Substitutions in a nanobody against a type-4 uracil-DNA glycosylase

A helix-borne tryptophan, with a second tryptophan one turn away, marks this site on the type-4 uracil-DNA glycosylase of Cyanophyceae. Aliphatic and charged side chains lie around the pair. The binder is a nanobody (VHH), and its variants form a ranked series. All structures and outcomes here come from a predictive model rather than from measurement.

Target: MAQHKFSSPLIGDRSAPVKFKPKLVCHSWAELETHTNNCHACGLHKYRTQVVAGRYSQKQAELLIIGEGPGQVEDEDGLAFVGDSGKLLDIMLESVGLESWYTTNVVRCRPPENRSPTKAECQSCWGFLQSEIALVKPKAILCLGKVAARTMLNTPTKFEKLLRIQHQYFEYPVWATYHPAYLLRQPQLSEHSPKWQVWQTLCQIKLYLEGCRLEKGDNSLLNL

Starting nanobody: ELQLVESGGGLVQAGGSLTVSCAASGSSISNMLLGWSRQAPGKERELVAEISYKGPTLYADTVKGRFTISRDNAKNTLYLQMNSLKPEDTAMYYCAALRLNVRTLELTLYWGQGTQVTVSG

The two are predicted to dock like this:
């Protein structure tokens, strides 16, 4: 079977999206569910209890959030971000006044012993992530951790240099920040800690999304 | 200015229960992230529990299943119900509130003075 090779034009900090959209694997939520549940495209299917679906916090979402992959609780429940790292994420999102989001991962099957997925595993699962983005139609994307950021931005730039900067993936603004699993290992909240930096990124996203809502309303109320 | 005052600490025997409270004044806590931390003699302050203004909670592994954080926004008060207490839970317990100003990116962390919990036995 011939494999389509994709050559990204992205180099360094001047990433420009390709003018055409990536090929969608799934065009409906029902198709996505069926294809993911039956997926054997990479070796991770051998270790999963079940495929882990993305989820809405509410009925709709302006923010799509991408983590690395399922943990133990997610694998058992079949839903993204339902373990302790997901609970911390929910707390932090609510603390900045965000009310609805969609959470998913680069890979949908739990890696053995919670290791990071390989690049090949991430590439094999990429089409499902593209389908989720197309179905959710978010106004902004947040990448949690190095794997998610690398997958979405396809850049050699060090992860620490990607923080608190607005990036772009086609028409979508993209932010990257620390994964909440890393934050769980922090001893407590302190100024300039990783947790503090995540809150700063969430504030930037919140302000961006508020700007989008104001543009749809009465523009005479905007004092730019 | 927001002020936090803890109460309800004291001496309790191992296996017992205790509720500590944190009364807030000066500002409403209804839109704030709240939490409890503790500091035992000779140790660093550690997070015990957090609760968002919409309900999600997070607990330290050492207290899961034994401690329950809750908030009463109408009374401007935060609670920590502690069950099945162990000598290792002996510490000064501090209430915390986080105020976030999204527009200025300011984070202000308020602490109470603490209430002592001592578990004997």
């Amino acid at each position: 079977m011939a494999q389509h090779k994709f050559s990204s034009p992205l180099i360094g900090d001047r990433s420009a999206p390709v003018k055409f959209k990536p090929k969608l694997v799934c065009h409906s939520w029902a198709e996505l569910e069926t294809h993911t549940n039956n997926c054997h495209a990479c070796g991770l299917h051998k270790y999963r209890t079940q495929v882990v679906a993305g989820r809405y916090s509410q009925k709709q979402a302006e923010l799509l959030i991408i983590g690395e992959g399922p943990g133990q609780v997610e694998d058992e429940d079949g839903l993204a971000f339902v373990g302790d790292s997901g609970k911390l994420l929910d707390i932090m999102l609510e603390s900045v006044g965000l009310e609805s989001w969609y959470t998913t991962n680069v890979v949908r099957c739990r890696p053995p012993e919670n290791r990071s997925p390989t690049k090949a595993e991430c590439q094999s699962c990429w089409g499902f992530l593209q389908s989720e983005i197309a179905l959710v139609k978010p106004k902004a994307i947040l990448c949690l951790g190095k794997v998610a950021a690398r997958t979405m931005l396809n850049t050699p730039t060090k992860f620490e240099k990607l923080l608190r900067i607005q990036h772009q993936y086609f028409e979508y603004p993209v932010w990257a920040t620390y994964h909440p699993a890393y934050l769980l290992r922090q001893p407590q909240l302190s100024e300039h800690s990783p947790k503090w930096q995540v809150w700063q990124t969430l504030c930037q996203i919140k302000l961006y999304l508020e700007g989008c809502r104001l543009e749809k309303g009465d523009n005479s109320l905007l004092n730019l | 200015e927001l002020q936090l005052v803890e109460s309800g600490g004291g001496l309790v025997q191992a296996g017992g229960s205790l509720t500590v409270s944190c009364a807030a004044s000066g500002s409403s806590i209804s839109n704030m992230l709240l939490g409890w931390s503790r500091q035992a003699p000779g140790k660093e302050r550690e997070l015990v529990a957090e609760i968002s203004y919409k309900g999600p909670t997070l607990y330290a592994d050492t207290v899961k299943g034994r401690f329950t954080i809750s908030r009463d926004n109408a009374k401007n008060t935060l609670y920590l119900q502690m069950n099945s207490l162990k000598p290792e839970d002996t510490a000064m317990y501090y209430c915390a509130a986080l105020r976030l100003n999204v527009r200025t990116l300011e984070l202000t962390l308020y602490w109470g003075q603490g209430t002592q919990v001592t578990v004997s036995g």

Numbering runs sequentially along each chain and follows no antibody scheme. At the start, the binder's CDR3 covers target W199 and its neighbours, CDR2 lies along the target helix bearing I91 and E94, and CDR1 residue L33 touches both I91 and W199. Each variant is made from, and compared with, the best design so far, called the template.

1. S52T adds a methyl group to a CDR2 serine that rests against target I91 and hydrogen-bonds to target E94. The variant is a better predicted binder and becomes the template. T52 keeps the I91 contact but loses the hydrogen bond. Binder L105, L107 and L109 gain contacts with target Q204, Q200 and W196, respectively, while some others lapse, so the benefit may come from how CDR3 settles.

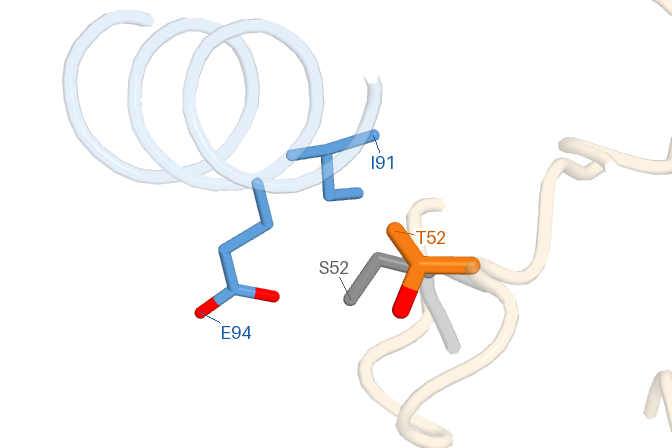
Binder substitution S52T, with the old side chain in gray, the new one in orange, and target I91 and E94 in blue. Each close-up shows one of several predicted models, with close polar atoms joined by dashes; a bond that most other predictions lack is treated as absent in the text.

2. E50Y and T52W put aromatic rings into CDR2, where E50 forms a salt bridge with target K195 and T52 touches target I91. The result is a large predicted loss. The nanobody cannot be placed reliably, so its new contacts are unknown. Crowding against the helix is plausible, though neither substitution is tested alone.

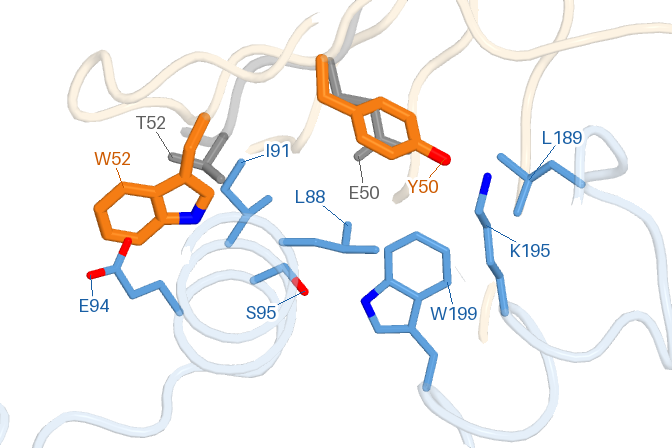
E50Y and T52W among target residues including I91, E94, K195 and W199.

3. Y53R replaces a CDR2 tyrosine that grazes target E94, S95 and G97, while L107V shortens a CDR3 leucine lying against target W196, W199 and Q200. This variant ranks far lower. R53 still skims E94 and G97, and V107 keeps the leucine's partners. Binder L47 loses target P187 and binder L105 loses target L207, but these changes hardly explain so large a drop.

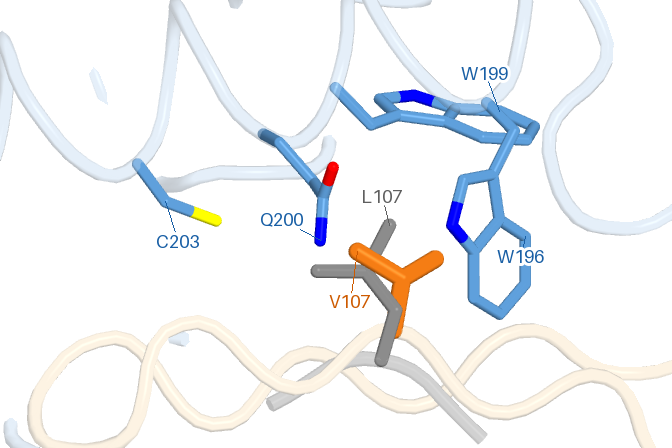
L107V beside target W196, W199, Q200 and C203.

4. T52I and L107W enlarge the CDR2 threonine beside target I91 and the CDR3 leucine that meets target W196, W199 and Q200. Together they are predicted to diminish binding greatly. No dependable arrangement of the complex emerges. Either position may lack room, and isoleucine also removes a hydroxyl group.

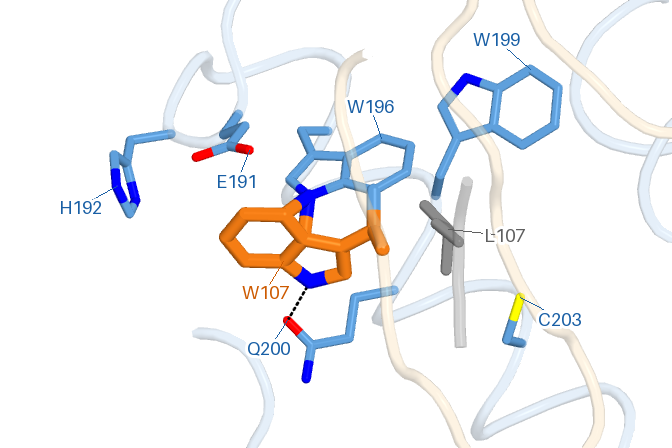
L107W with nearby target residues, including W196, W199 and Q200.

5. T52V exchanges the hydroxyl of the CDR2 threonine, next to target I91, for a methyl group. The variant is a far poorer predicted binder, and its position on the target is uncertain. Valine and threonine have nearly the same size and shape, so bulk is an unlikely cause. The hydroxyl probably matters, perhaps because a polar group suits the space near target E94 even without a modelled hydrogen bond.

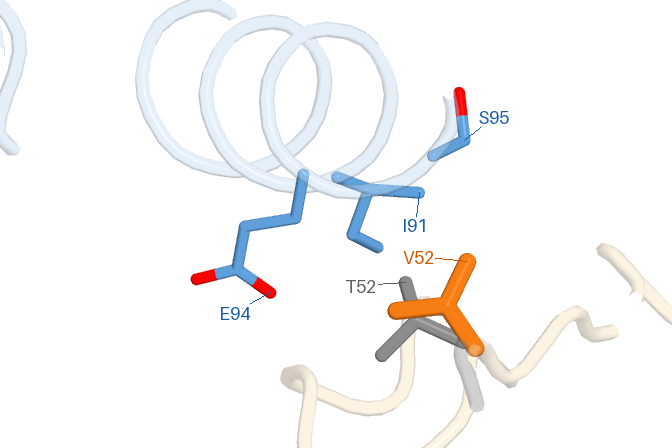
T52V laid onto the template's pose, with target I91, E94 and S95.

6. L100I and L107P both alter CDR3, where L100 contacts target S95, V96 and W199, and L107 contacts target W196, W199 and Q200. By the score, the variant is far inferior. I100 retains the same partners, whereas P107 reaches only W196. Proline is the likelier cause, since it covers less of the tryptophan surface and constrains the backbone, but the pairing leaves this unproven.

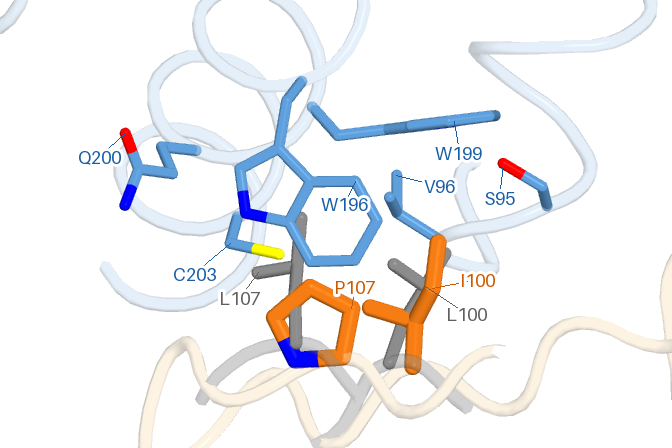
L100I and L107P facing target S95, V96, W196, W199, Q200 and C203.

7. T52L and L58S change two CDR2 residues that touch target I91, with L58 also reaching target L88. A large predicted loss follows, and the model yields no trustworthy complex. Leucine at 52 lacks the hydroxyl, as valine does, and serine at 58 offers little nonpolar surface to the helix. Either could contribute.

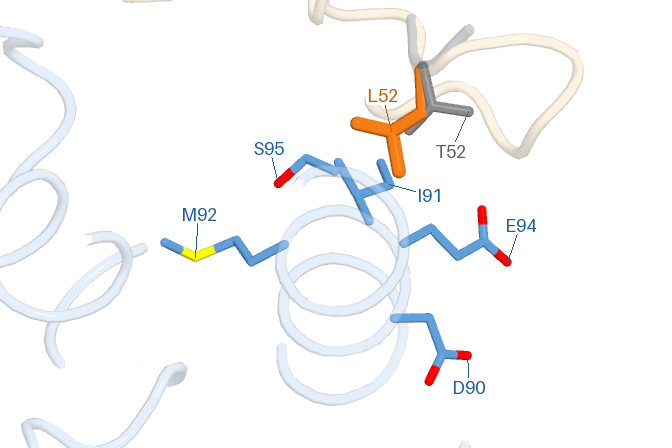
T52L superimposed on the template's pose, near target D90, I91, M92, E94 and S95.

8. T52K places a positive charge at the CDR2 position beside target I91, and L109Y replaces a CDR3 leucine that sits against target L189 and W196. The pair ranks far below the template. With no reliable placement, there is no evidence that the lysine pairs with target D90 or E94. Its length may be a poor fit, although the tyrosine could also be responsible.

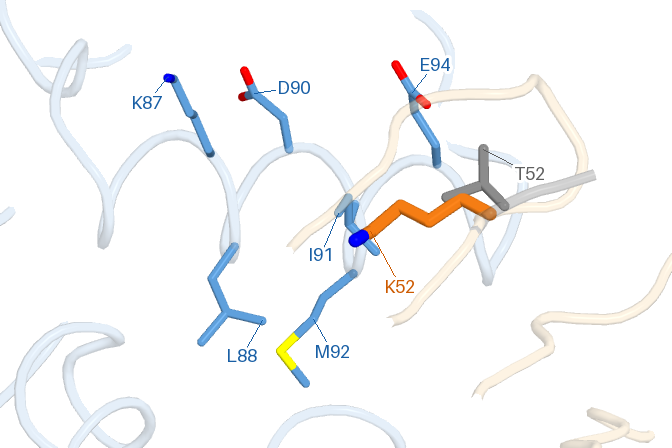
T52K laid onto the template's pose, among target residues including D90, I91 and E94.

9. L100F and L107F make two CDR3 leucines aromatic. The first touches target S95, V96 and W199, and the second target W196, W199 and Q200. Predicted binding falls sharply, and the geometry of the complex is unresolved. Aromatic rings can pack well against tryptophan, but here one or both may be too broad and rigid for the space a leucine fills.

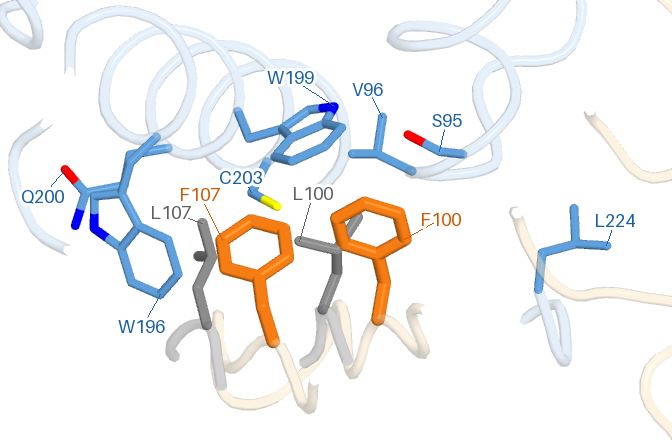
L100F and L107F with target residues including V96, W196, W199 and C203.

10. L98F and L107W enlarge two CDR3 leucines that share target W196 and W199, with L107 also meeting target Q200. The variant is a much poorer predicted binder. The nanobody shifts, bringing F98 against target L189 and W199, and W107 against target L189 and W196, while binder L100 leaves target S95 and V96. Neither new ring spans both tryptophans, which suggests that the added bulk displaces the loop.

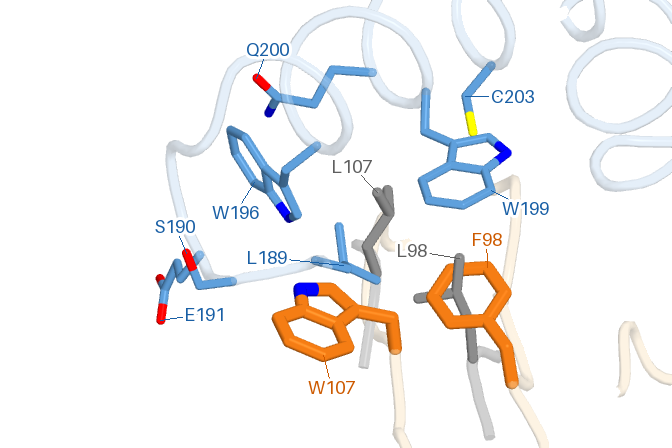
L98F and L107W near target residues including L189, W196 and W199.

11. L58I alters the CDR2 leucine on target L88 and I91, and L109V alters the CDR3 leucine on target L189 and W196. This combination ranks far lower, with no credible docked structure to inspect. Both new residues remain hydrophobic but branch closer to the backbone, so leucine's shape or reach probably matters at one position or both.

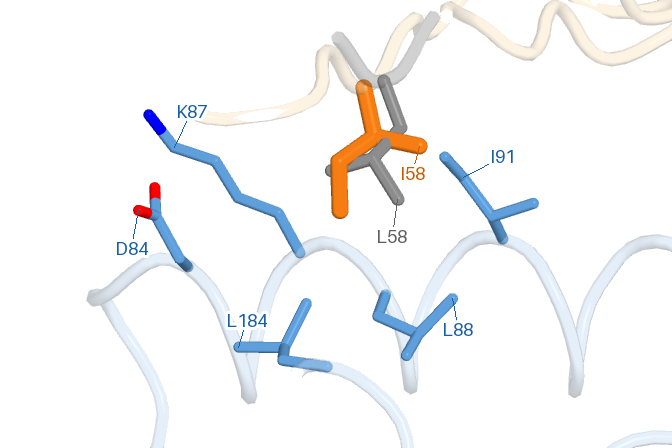
L58I beside target D84, K87, L88, I91 and L184.

12. Y53K replaces the CDR2 tyrosine that brushes target E94, S95 and G97, and L107F replaces the CDR3 leucine on target W196, W199 and Q200. The predicted loss is large. K53 makes only glancing contact with E94, and F107 retains only W196. Losing contact with W199 is a plausible cause, although the lysine's share cannot be separated.

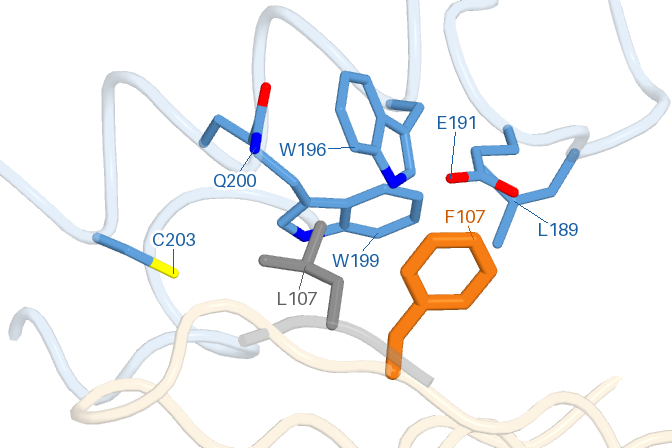
L107F with target residues including L189, W196, W199 and Q200.

13. P56L replaces a CDR2 proline that only just reaches target I91 and E94. The variant is inferior by the score, and variant 1 remains the template. L56 lies against target D90 and I91, and binder T52 and Y53 close in on target E94. However, binder L47 loses target P187 and binder L107 loses target Q200. In this background, closer CDR2 packing may come at the expense of fit elsewhere.

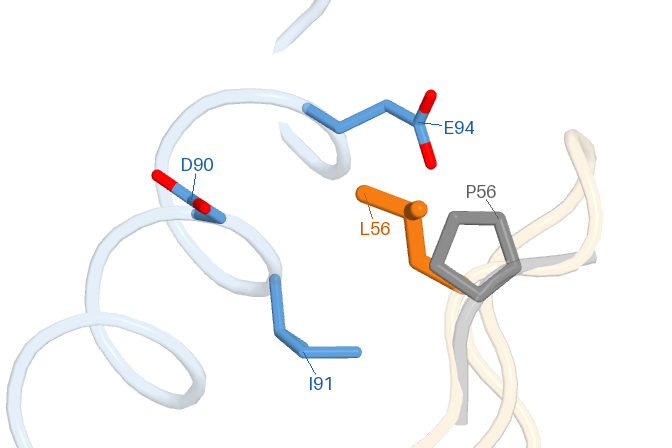
P56L beside target D90, I91 and E94.

14. T52S and P56L combine a return to serine beside target I91 with replacement of the CDR2 proline that skims target I91 and E94. The pair is predicted to boost binding, and both substitutions enter the template. S52 touches I91 and regains its hydrogen bond to E94, while L56 contacts target D90, I91 and E94. Either change alone ranks below variant 1, as the starting design and variant 13 show. The positions therefore appear coupled, perhaps because the smaller serine lets the leucine settle against the helix.

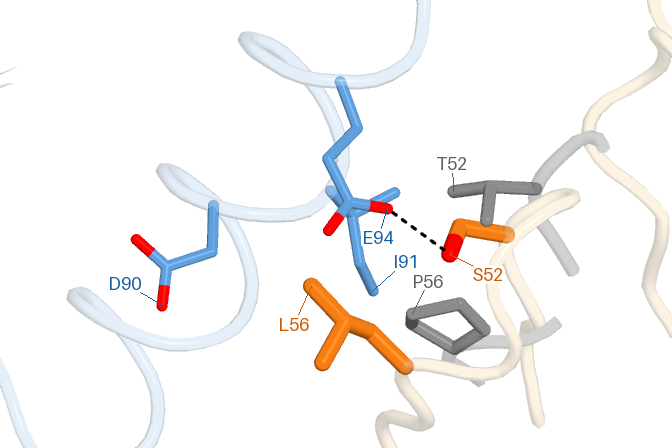
T52S and P56L beside target D90, I91 and E94.

15. E50I removes the CDR2 salt bridge to target K195, and L100I reshapes a CDR3 leucine that now touches target V96 and C203. The result is a predicted gain, and both are kept. I50 joins the cluster around target I91, and I100 meets target S95, V96 and W199. The salt bridge from binder R103 to target E210 also disappears. Nonpolar packing seems to outweigh the lost charge pairs, though neither substitution can be credited alone.

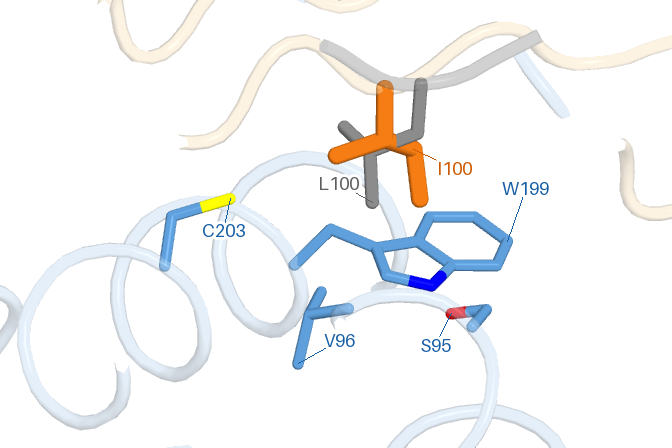
L100I with target S95, V96, W199 and C203.

Variant 15 is the best of the series and a far better predicted binder than the start, from which it differs by E50I, P56L and L100I.

Final nanobody: ELQLVESGGGLVQAGGSLTVSCAASGSSISNMLLGWSRQAPGKERELVAIISYKGLTLYADTVKGRFTISRDNAKNTLYLQMNSLKPEDTAMYYCAALRINVRTLELTLYWGQGTQVTVSG

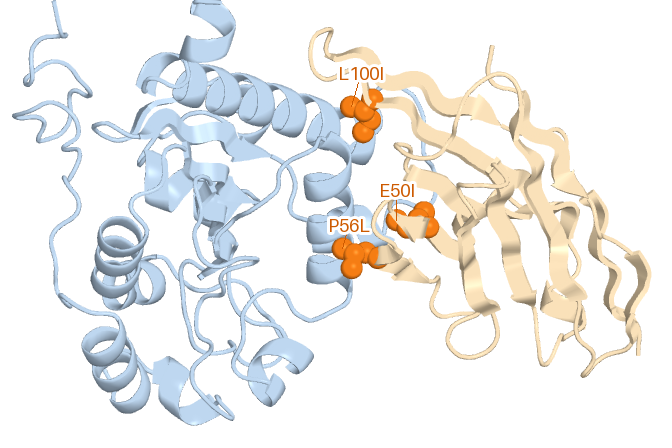
The final complex, with the target in pale blue, the binder in pale orange, and the side chains from E50I, P56L and L100I as orange spheres.

The predictions favor a binder that covers two neighbouring target surfaces with medium-sized aliphatic side chains. Around target I91, these are binder L33, I50, L56 and L58. Binder position 52 does best with a small hydroxyl-bearing residue: threonine when 56 is proline, and, better still, serine with leucine at 56. That serine hydrogen-bonds to target E94, and framework K64 of the binder retains a salt bridge to target D84.

On the other surface, binder L98 and L107 each span target W196 and W199, while binder I100 links target V96 to W199. Binder V102 and L105 cover the region around target C203, and binder L109 covers target L189 and W196.

The predictions disfavor nonpolar or long side chains at binder position 52. They also disfavor every tested variant that replaces L58, L107 or L109, makes a CDR3 leucine aromatic, or puts a positive charge at 53, although those changes appear only in pairs. Overall, they favor close aliphatic fit over added bulk, with neighbouring CDR2 positions chosen together.